# Side-chain swaps in a minibinder against an Arf-GAP domain-containing protein

The target is an Arf-GAP domain-containing protein from Protostomia.

Target sequence: MSSRSERDKAKQLQEKCQSVLNALLRDEDNKYCVDCDSKGPRWASWNIGVFLCIRCAGIHRNLGVHISKVKSVNLDSWTPEQVVSLQQMGNSS

Starting minibinder sequence: SKKLIKKIAKKALKKAIEKLKEEGEDELLKEVLKVVDIEEMEDNYVKFKTKDEEPAVKMEMDIQGDTVYVVIVQKGGESWTQLSFPLEEVLNQ

Folding the sequences together gives this model.
């Protein structure tokens, strides 16, 4: 069981990761799903570095994690490594 | 409009509860019934708020075209549950 200090640090880190993701979604490059151009993607493949709508996220899930590692921007927890991957790539890359 | 999106979200949640009952998803249903409010709202999008500070699930509604998605993500999991309903069916509830 983690200490209170460790839990506070983890929460703070998650909030920072979330803030970076939200800023990435405001970037014009990431306002549309990379696969189908649907407006307002809320999923991301963090190994490919792209943002996806829920329909295309489901397609990516069916491809398997060795191809695409998909998480919900708003519902899942993110690590800095995953967020850095998205920062370096994005939908235009 | 925000009033319409809020109304659709409440109806979509009701449809999701009915569907989970029909499928016998009792554990997931327990968490869905904890929804008490809307945490975030955008065009065609709602993130739900549960009564727990550290909820076991997080939920959103996302409208893509004529389909309403209700998405449920379990804490720490790499899978998600998504339910889909025709928008017309949600509105006619």
């Amino acid at each position: 069981m983690s200490s209170r200090s460790e839990r506070d640090k983890a929460k703070q880190l998650q909030e920072k990761c979330q803030s970076v993701l939200n800023a990435l979604l405001r970037d014009e490059d990431n306002k549309y799903c990379v696969d189908c151009d649907s407006k307002g993607p809320r999923w991301a493949s963090w190994n490919i570095g792209v943002f996806l709508c829920i329909r295309c996220a489901g397609i990516h899930r069916n491809l398997g994690v060795h191809i695409s590692k998909v998480k919900s921007v708003n519902l899942d927890s993110w690590t800095p490594e995953q967020v850095v991957s998205l920062q370096q790539m994005g939908n235009s890359s | 409009s925000k009033k319409l999106i809020k109304k659709i979200a409440k109806k979509a949640l009701k449809k999701a509860i009915e569907k989970l009952k029909e499928e016998g998803e009792d554990e997931l249903l327990k968490e869905v019934l904890k929804v008490v409010d809307i945490e975030e709202m955008e065009d065609n999008y709602v993130k739900f708020k549960t009564k727990d500070e550290e909820p076991a699930v997080k939920m959103e509604m996302d409208i893509q075209g004529d389909t309403v998605y209700v998405v449920i993500v379990q804490k720490g999991g790499e899978s998600w549950t998504q339910l889909s309903f025709p928008l017309e069916e949600v509105l006619n509830q």

Every structure and binding effect described here is a computer prediction, and none has been measured.

1. The first mutant makes four swaps in the binder: Y to T at position 45, E to Q at 60, V to L at 71 and V to A at 73. Y45 lies against target R42 and hydrogen-bonds to target N74. The other three residues all touch target L75, and V71 also meets target W43 and I54. Predicted affinity falls sharply relative to the starting design, which remains the parent, the best design so far. The mutant has no reliable placement on the target. Shortening two side chains, enlarging another and removing a charge may disturb the fit around target L75, but no single swap can be blamed.

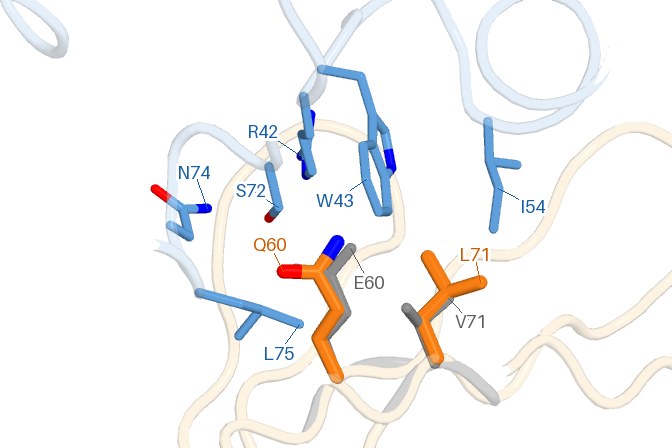
E to Q at 60 and V to L at 71, laid onto the parent's pose near target W43, I54 and L75, with old side chains gray, new ones orange and target residues blue. These views use one predicted model apiece and draw its polar contacts as dashes; the text goes by what most predictions agree on, which may be fewer bonds.

2. Next come E to L at position 60, Q to A at 64 and W to Y at 80. Binder E60 touches target L75, and Q64 hydrogen-bonds to target S38. Binder W80, in a loop, spreads over target W43, A57, G58, R61 and V70, and its backbone hydrogen-bonds to R61. The set is predicted to impair binding severely, so the parent stays. No trustworthy complex emerges. Leucine and alanine side chains cannot form hydrogen bonds, and tyrosine covers less surface than tryptophan, so several losses may add up.

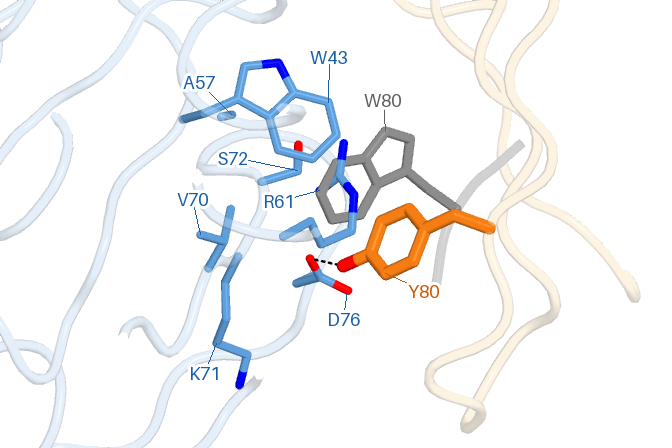
W to Y at 80, with target W43, A57, R61 and V70.

3. This mutant has one swap, V to G at position 71, on the binder's fourth strand. The valine rests against target W43, I54 and L75. Predicted binding is improved, and the mutant becomes the parent. Glycine only grazes target I54 and L75, but other binder residues gain contacts: E60 hydrogen-bonds to target W43, Q64 reaches target C53, and Q82 hydrogen-bonds to the backbone of target I54. The valine may have been holding the surfaces apart. A side chain can touch the target and still obstruct a better fit for its neighbors.

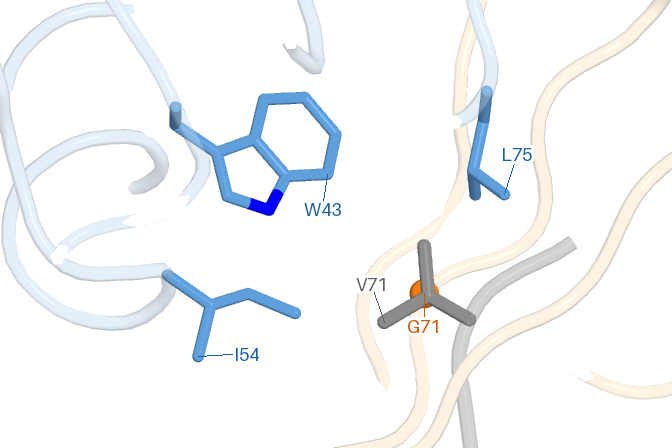
V to G at 71, with target W43, I54 and L75.

4. The swaps are E to I at position 60, Y to K at 69, W to F at 80 and T to V at 81. Binder E60 hydrogen-bonds to target W43 and touches L75, while Y69 lies along target I54 and R55. Binder W80 covers target W43, A57, G58 and R61, and T81 just brushes R61. The result is a large predicted loss, and the parent is kept. The model cannot place this mutant with confidence. Isoleucine cannot accept the hydrogen bond from target W43, and lysine would put a positive charge near target R55. Either could contribute.

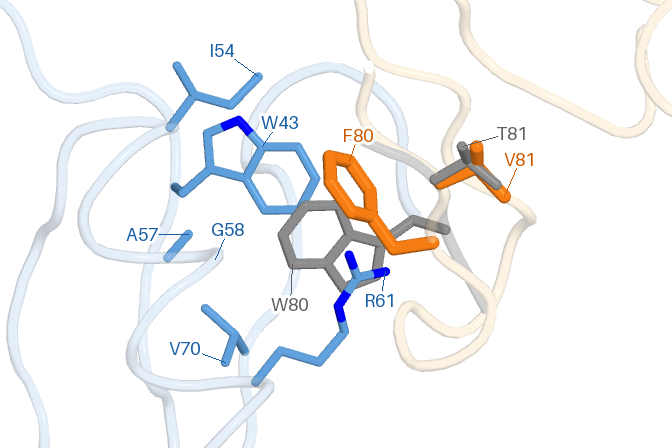
W to F at 80 and T to V at 81, laid onto the parent's pose near target W43, A57, G58 and R61.

5. A single swap, M to I at position 41, alters a residue on the binder's first strand that has no consistent contact with the target. Predicted binding is essentially unchanged, and the parent keeps its methionine. Isoleucine does not engage the target either, which probably explains why exchanging these hydrophobic side chains matters so little.

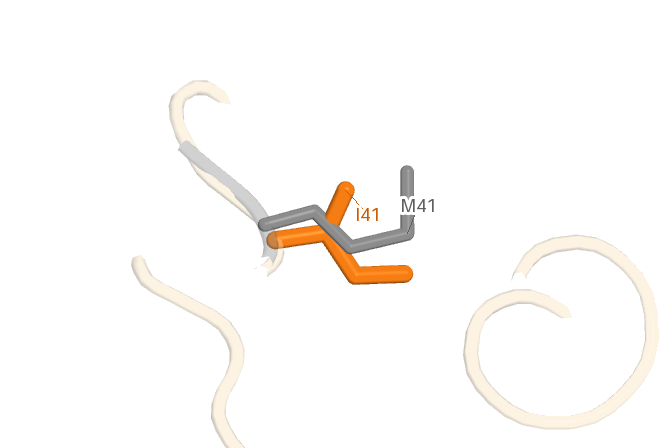
M to I at 41, with no target residue near enough to be drawn.

6. This mutant combines Y to H at position 45, E to K at 60, Y to F at 69 and V to N at 73. In the parent, Y45 meets target R42 and N74, E60 meets target W43 and L75, Y69 meets target I54 and R55, and V73 meets target L75. Predicted affinity drops steeply, and the parent stands. The binding mode is too uncertain for new contacts to be read. Reversing the charge at 60 is a plausible cause, since lysine cannot accept a hydrogen bond from the ring NH of target W43, though the other swaps may share the blame.

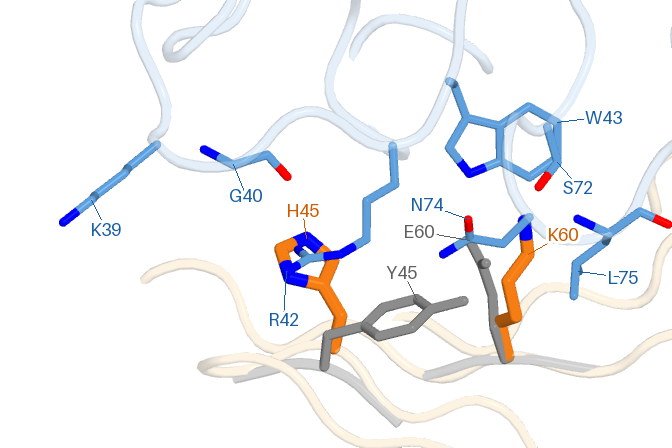
E to K at 60 and Y to H at 45, laid onto the parent's pose near target R42, W43, N74 and L75.

7. Three swaps come together: Q to M at position 64, V to K at 73 and W to A at 80. Binder Q64 hydrogen-bonds to target S38 and touches C53, V73 touches target L75, and W80 spans target W43, A57, G58 and R61. Predicted affinity rises, making this mutant the parent. M64 lies against target C53, I54 and R55, with a backbone hydrogen bond to R55. K73 still touches target L75 and adds a salt bridge to D76. A80 contacts target W43 and L75, and its backbone hydrogen-bonds to both R61 and D76. Binder Y69 and S79 gain hydrogen bonds to target R55 and R61, respectively, while binder K47 and K58 slip off target L75. Removing the bulky tryptophan may let the loop settle closer, and lysine suits the acidic target D76, but the credit belongs to the set.

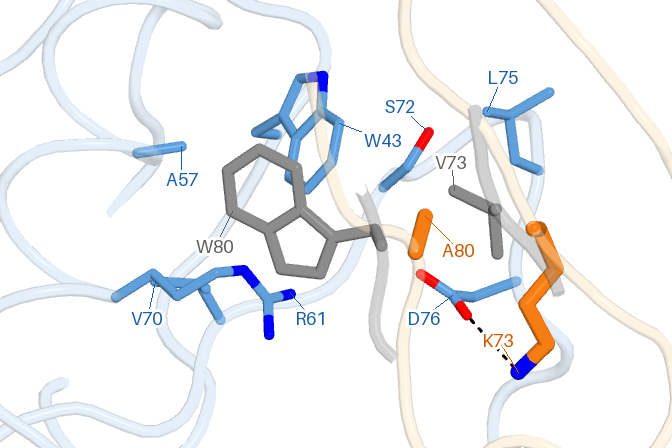
W to A at 80 and V to K at 73, with target W43, R61, L75 and D76.

8. Here the swaps are N to S at position 44, E to G at 78 and Q to I at 82. Binder N44 has no lasting target contact, and E78 skims target K71 and D76. Binder Q82 touches target I54 and hydrogen-bonds to its backbone. Predicted binding is reduced, and the parent is retained. S44 stays clear of the target, G78 only skims target D76, and I82 nestles against target W43, I54 and A57. Binder K58 returns to target L75. However, binder D62 loses its salt bridge to target R42 and its contact with I54, and binder K47 loses a hydrogen bond to the backbone of target N74. These losses may outweigh the new hydrophobic contacts, and glycine may also loosen the loop.

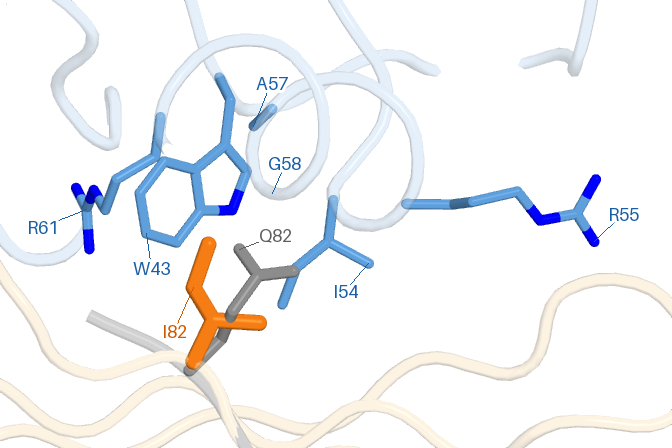
Q to I at 82, with target W43, I54 and A57.

9. The next mutant carries M to F at position 59, K to R at 73, S to Y at 79 and T to Q at 81. Binder M59 lightly touches target L75, and K73 pairs with target D76 while resting on L75. Binder S79 hydrogen-bonds to target R61, and T81 leans against it. These swaps are predicted to impair binding heavily, leaving the parent in place. No dependable arrangement of the two proteins is found. Every replacement is larger than the original, so crowding is a reasonable guess, especially near target R61.

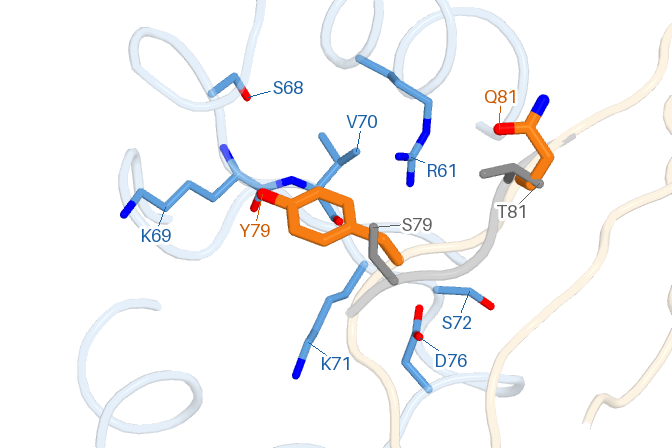
T to Q at 81 and S to Y at 79, laid onto the parent's pose near target R61, V70 and D76.

10. E to L at position 60 now appears alone. The glutamate, on the binder's third strand, hydrogen-bonds to target W43 and touches target L75. Predicted affinity falls a long way, and the parent keeps E60. The mutant has no credible docked position, and this time one swap is responsible. Leucine might seem a good match for tryptophan and leucine neighbors, but the site appears to need the carboxylate, probably in part to accept the hydrogen bond from target W43. Losing it may also have contributed in mutants 1, 2, 4 and 6.

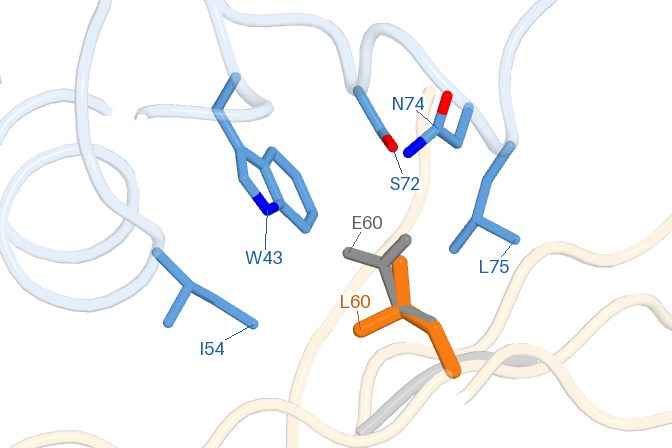
E to L at 60, with target W43, S72 and L75.

11. This mutant makes E to I at position 22, E to Q at 40, F to Y at 48 and Q to I at 82. Of the old residues, only Q82 consistently meets the target, touching I54 and hydrogen-bonding to its backbone. The outcome is a predicted gain, and the mutant becomes the parent. I82 again sits against target W43, I54 and A57, while the other new residues stay off the interface. Binder K47 loses its hydrogen bond to target N74, M64 leaves target I54, and T81 leaves target R61. Unlike in mutant 8, binder D62 keeps its salt bridge. Isoleucine plausibly suits this hydrophobic patch, but it appears in both a predicted loss and a predicted gain, so the accompanying swaps evidently matter.

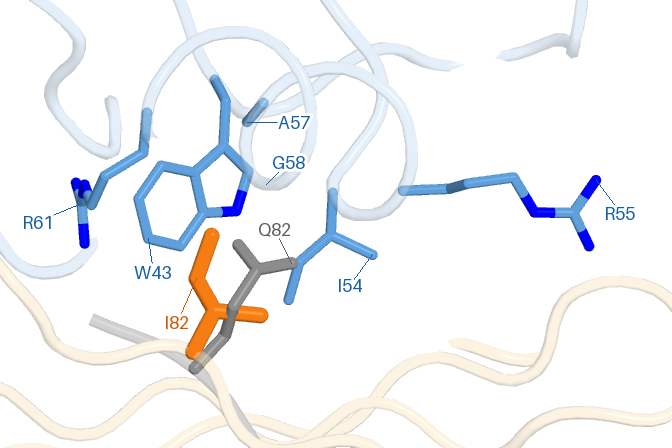
Q to I at 82, with target W43, I54 and A57.

12. The swaps are K to I at position 47, E to S at 60, Y to F at 69 and A to V at 80. Binder K47 grazes target N74, E60 hydrogen-bonds to target W43, and Y69 touches target I54 and hydrogen-bonds to R55. Binder A80 lies against target W43 and L75, its backbone bonded to R61 and D76. Predicted binding is greatly reduced, so the parent is unchanged. The binder shifts on the target. I47 contacts target N74, but S60 keeps only L75, F69 keeps only I54, and V80 disengages. Binder E78 gains a salt bridge to target R61, while D62 loses its bridge to target R42 and I82 leaves target W43 and I54. The missing hydrogen bonds probably helped hold the original alignment.

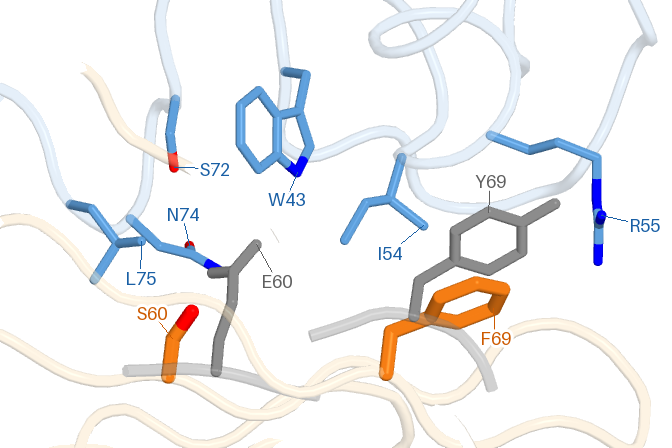
E to S at 60 and Y to F at 69, with target W43, I54, R55 and L75.

13. This set is E to D at position 42, M to E at 64, G to V at 71 and A to F at 80. Binder E42 forms a salt bridge with target R42, and M64 meets target C53 and R55. Binder G71 is in faint contact with target I54 and L75, and A80 holds the loop against target W43, R61, L75 and D76. A large predicted loss follows, and the parent stays. D42 preserves the salt bridge, and E64 meets target S38, C53 and I54 but not R55. V71 touches target W43 and L75, while F80 merely brushes target R61, with binder S79 taking over the backbone bonds. Binder E60 loses its hydrogen bond to target W43, and I82 leaves target W43 and I54. This partly reverses mutant 3, supporting the idea that bulk at 71, and perhaps at 80, props the surfaces apart.

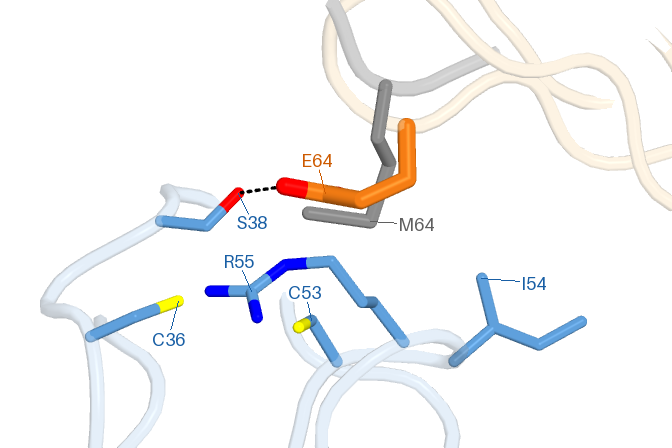
M to E at 64, with target S38, C53, I54 and R55.

14. D to E at position 26 lengthens a side chain in the binder's second helix that makes no regular target contact. Predicted affinity falls, and the parent keeps D26. E26 is also off the interface, yet binder A80 loses its contact with target L75 and its backbone hydrogen bond to target D76. The contacts do not explain how this swap reaches the loop.

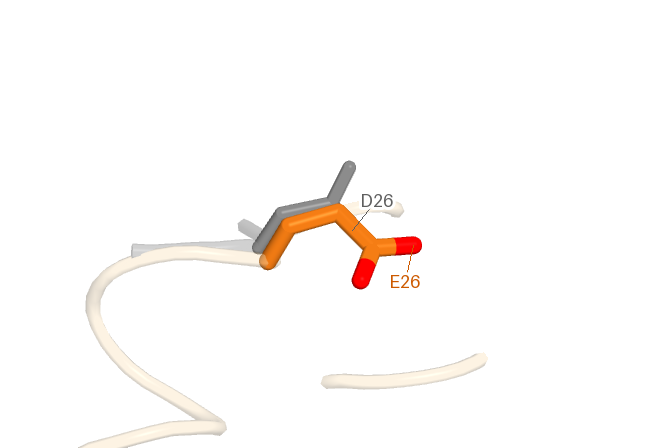
D to E at 26, with no target residue within drawing range.

15. D to E at position 62 lengthens a side chain that forms a salt bridge with target R42 and touches target I54. Predicted binding is about the same, so the parent is kept. E62 preserves both interactions, while binder K47 gains contact with target N74 and K58 hydrogen-bonds to the backbone of target L75. The flexible arginine can probably pair with an acid of either length.

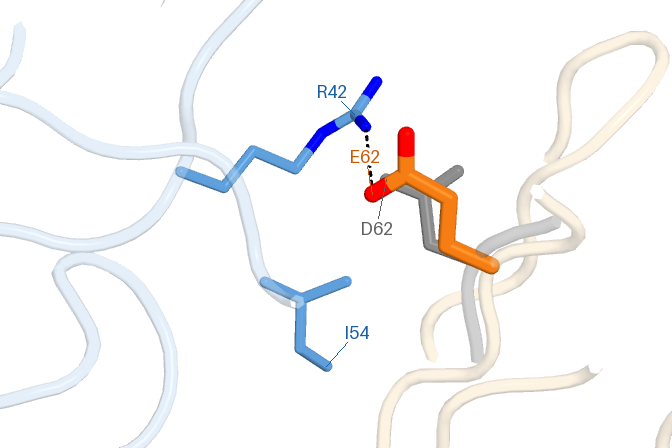
D to E at 62, with target R42 and I54.

16. The swaps here are K to L at position 47, K to Q at 58, Y to H at 69 and K to Q at 73. Binder K47 skims target N74, and K58 touches target L75. Binder Y69 lies on target I54 and R55 and hydrogen-bonds to R55, while K73 touches target L75 and pairs with D76. Predicted affinity holds roughly level, and the parent remains. L47 contacts target N74, Q58 draws back from target L75, and H69 keeps both neighbors without the hydrogen bond. Q73 replaces the salt bridge with hydrogen bonds to target D76 and the L75 backbone. Binder E60 adds a hydrogen bond to target S72, while A80 leaves target W43. The gains and losses seem to balance.

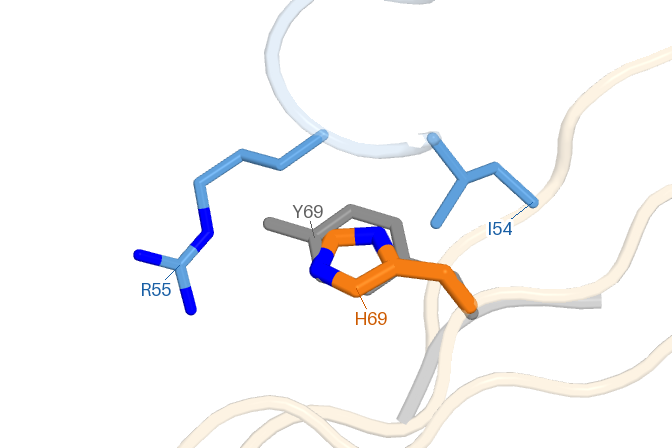
Y to H at 69, with target I54 and R55.

The best design is mutant 11, whose predicted affinity is far above that of the start and whose modelled interface is confident. It carries V to G at 71 from mutant 3; Q to M at 64, V to K at 73 and W to A at 80 from mutant 7; and its own E to I at 22, E to Q at 40, F to Y at 48 and Q to I at 82.

Final sequence: SKKLIKKIAKKALKKAIEKLKIEGEDELLKEVLKVVDIEQMEDNYVKYKTKDEEPAVKMEMDIMGDTVYVGIKQKGGESATILSFPLEEVLNQ

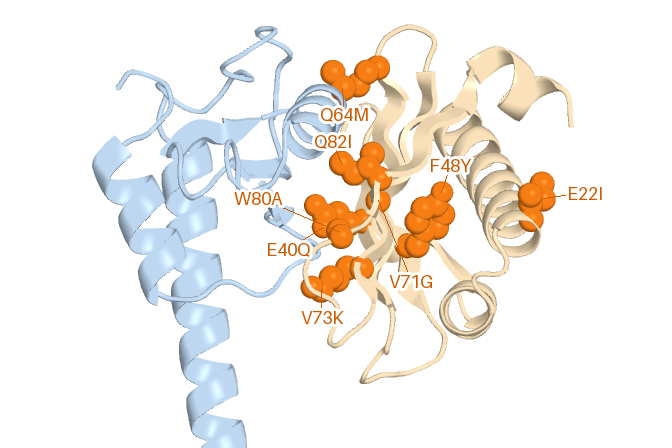
The whole final complex, with the target pale blue, the binder pale orange and the side chains that differ from the start as orange spheres.

The predictions favor a binder whose strands and loop sit close against target W43, I54 and L75. The clearest preferences, each backed by a single swap, are glutamate at binder position 60 to hydrogen-bond with target W43, and glycine at 71 to leave room. With less certainty, they favor alanine at 80, where the backbone bonds to target R61 and D76, methionine at 64 against target C53 and R55, and isoleucine at 82 against target W43, I54 and A57.

Around this core, the modelled interface pairs acids at binder positions 42 and 62 with target R42, and either acid serves at 62. Binder Y45 meets target R42 and N74, and K58 rests on target L75. A polar ring at 69 suits target I54 and R55, and a long hydrogen-bond donor at 73 suits target D76, with histidine and glutamine tolerated together in place of tyrosine and lysine. The predictions argue against replacing binder E60, restoring bulk at 71 or 80, or enlarging several residues around the loop at once. Even a mild swap away from the interface, as at 26, can lower predicted affinity.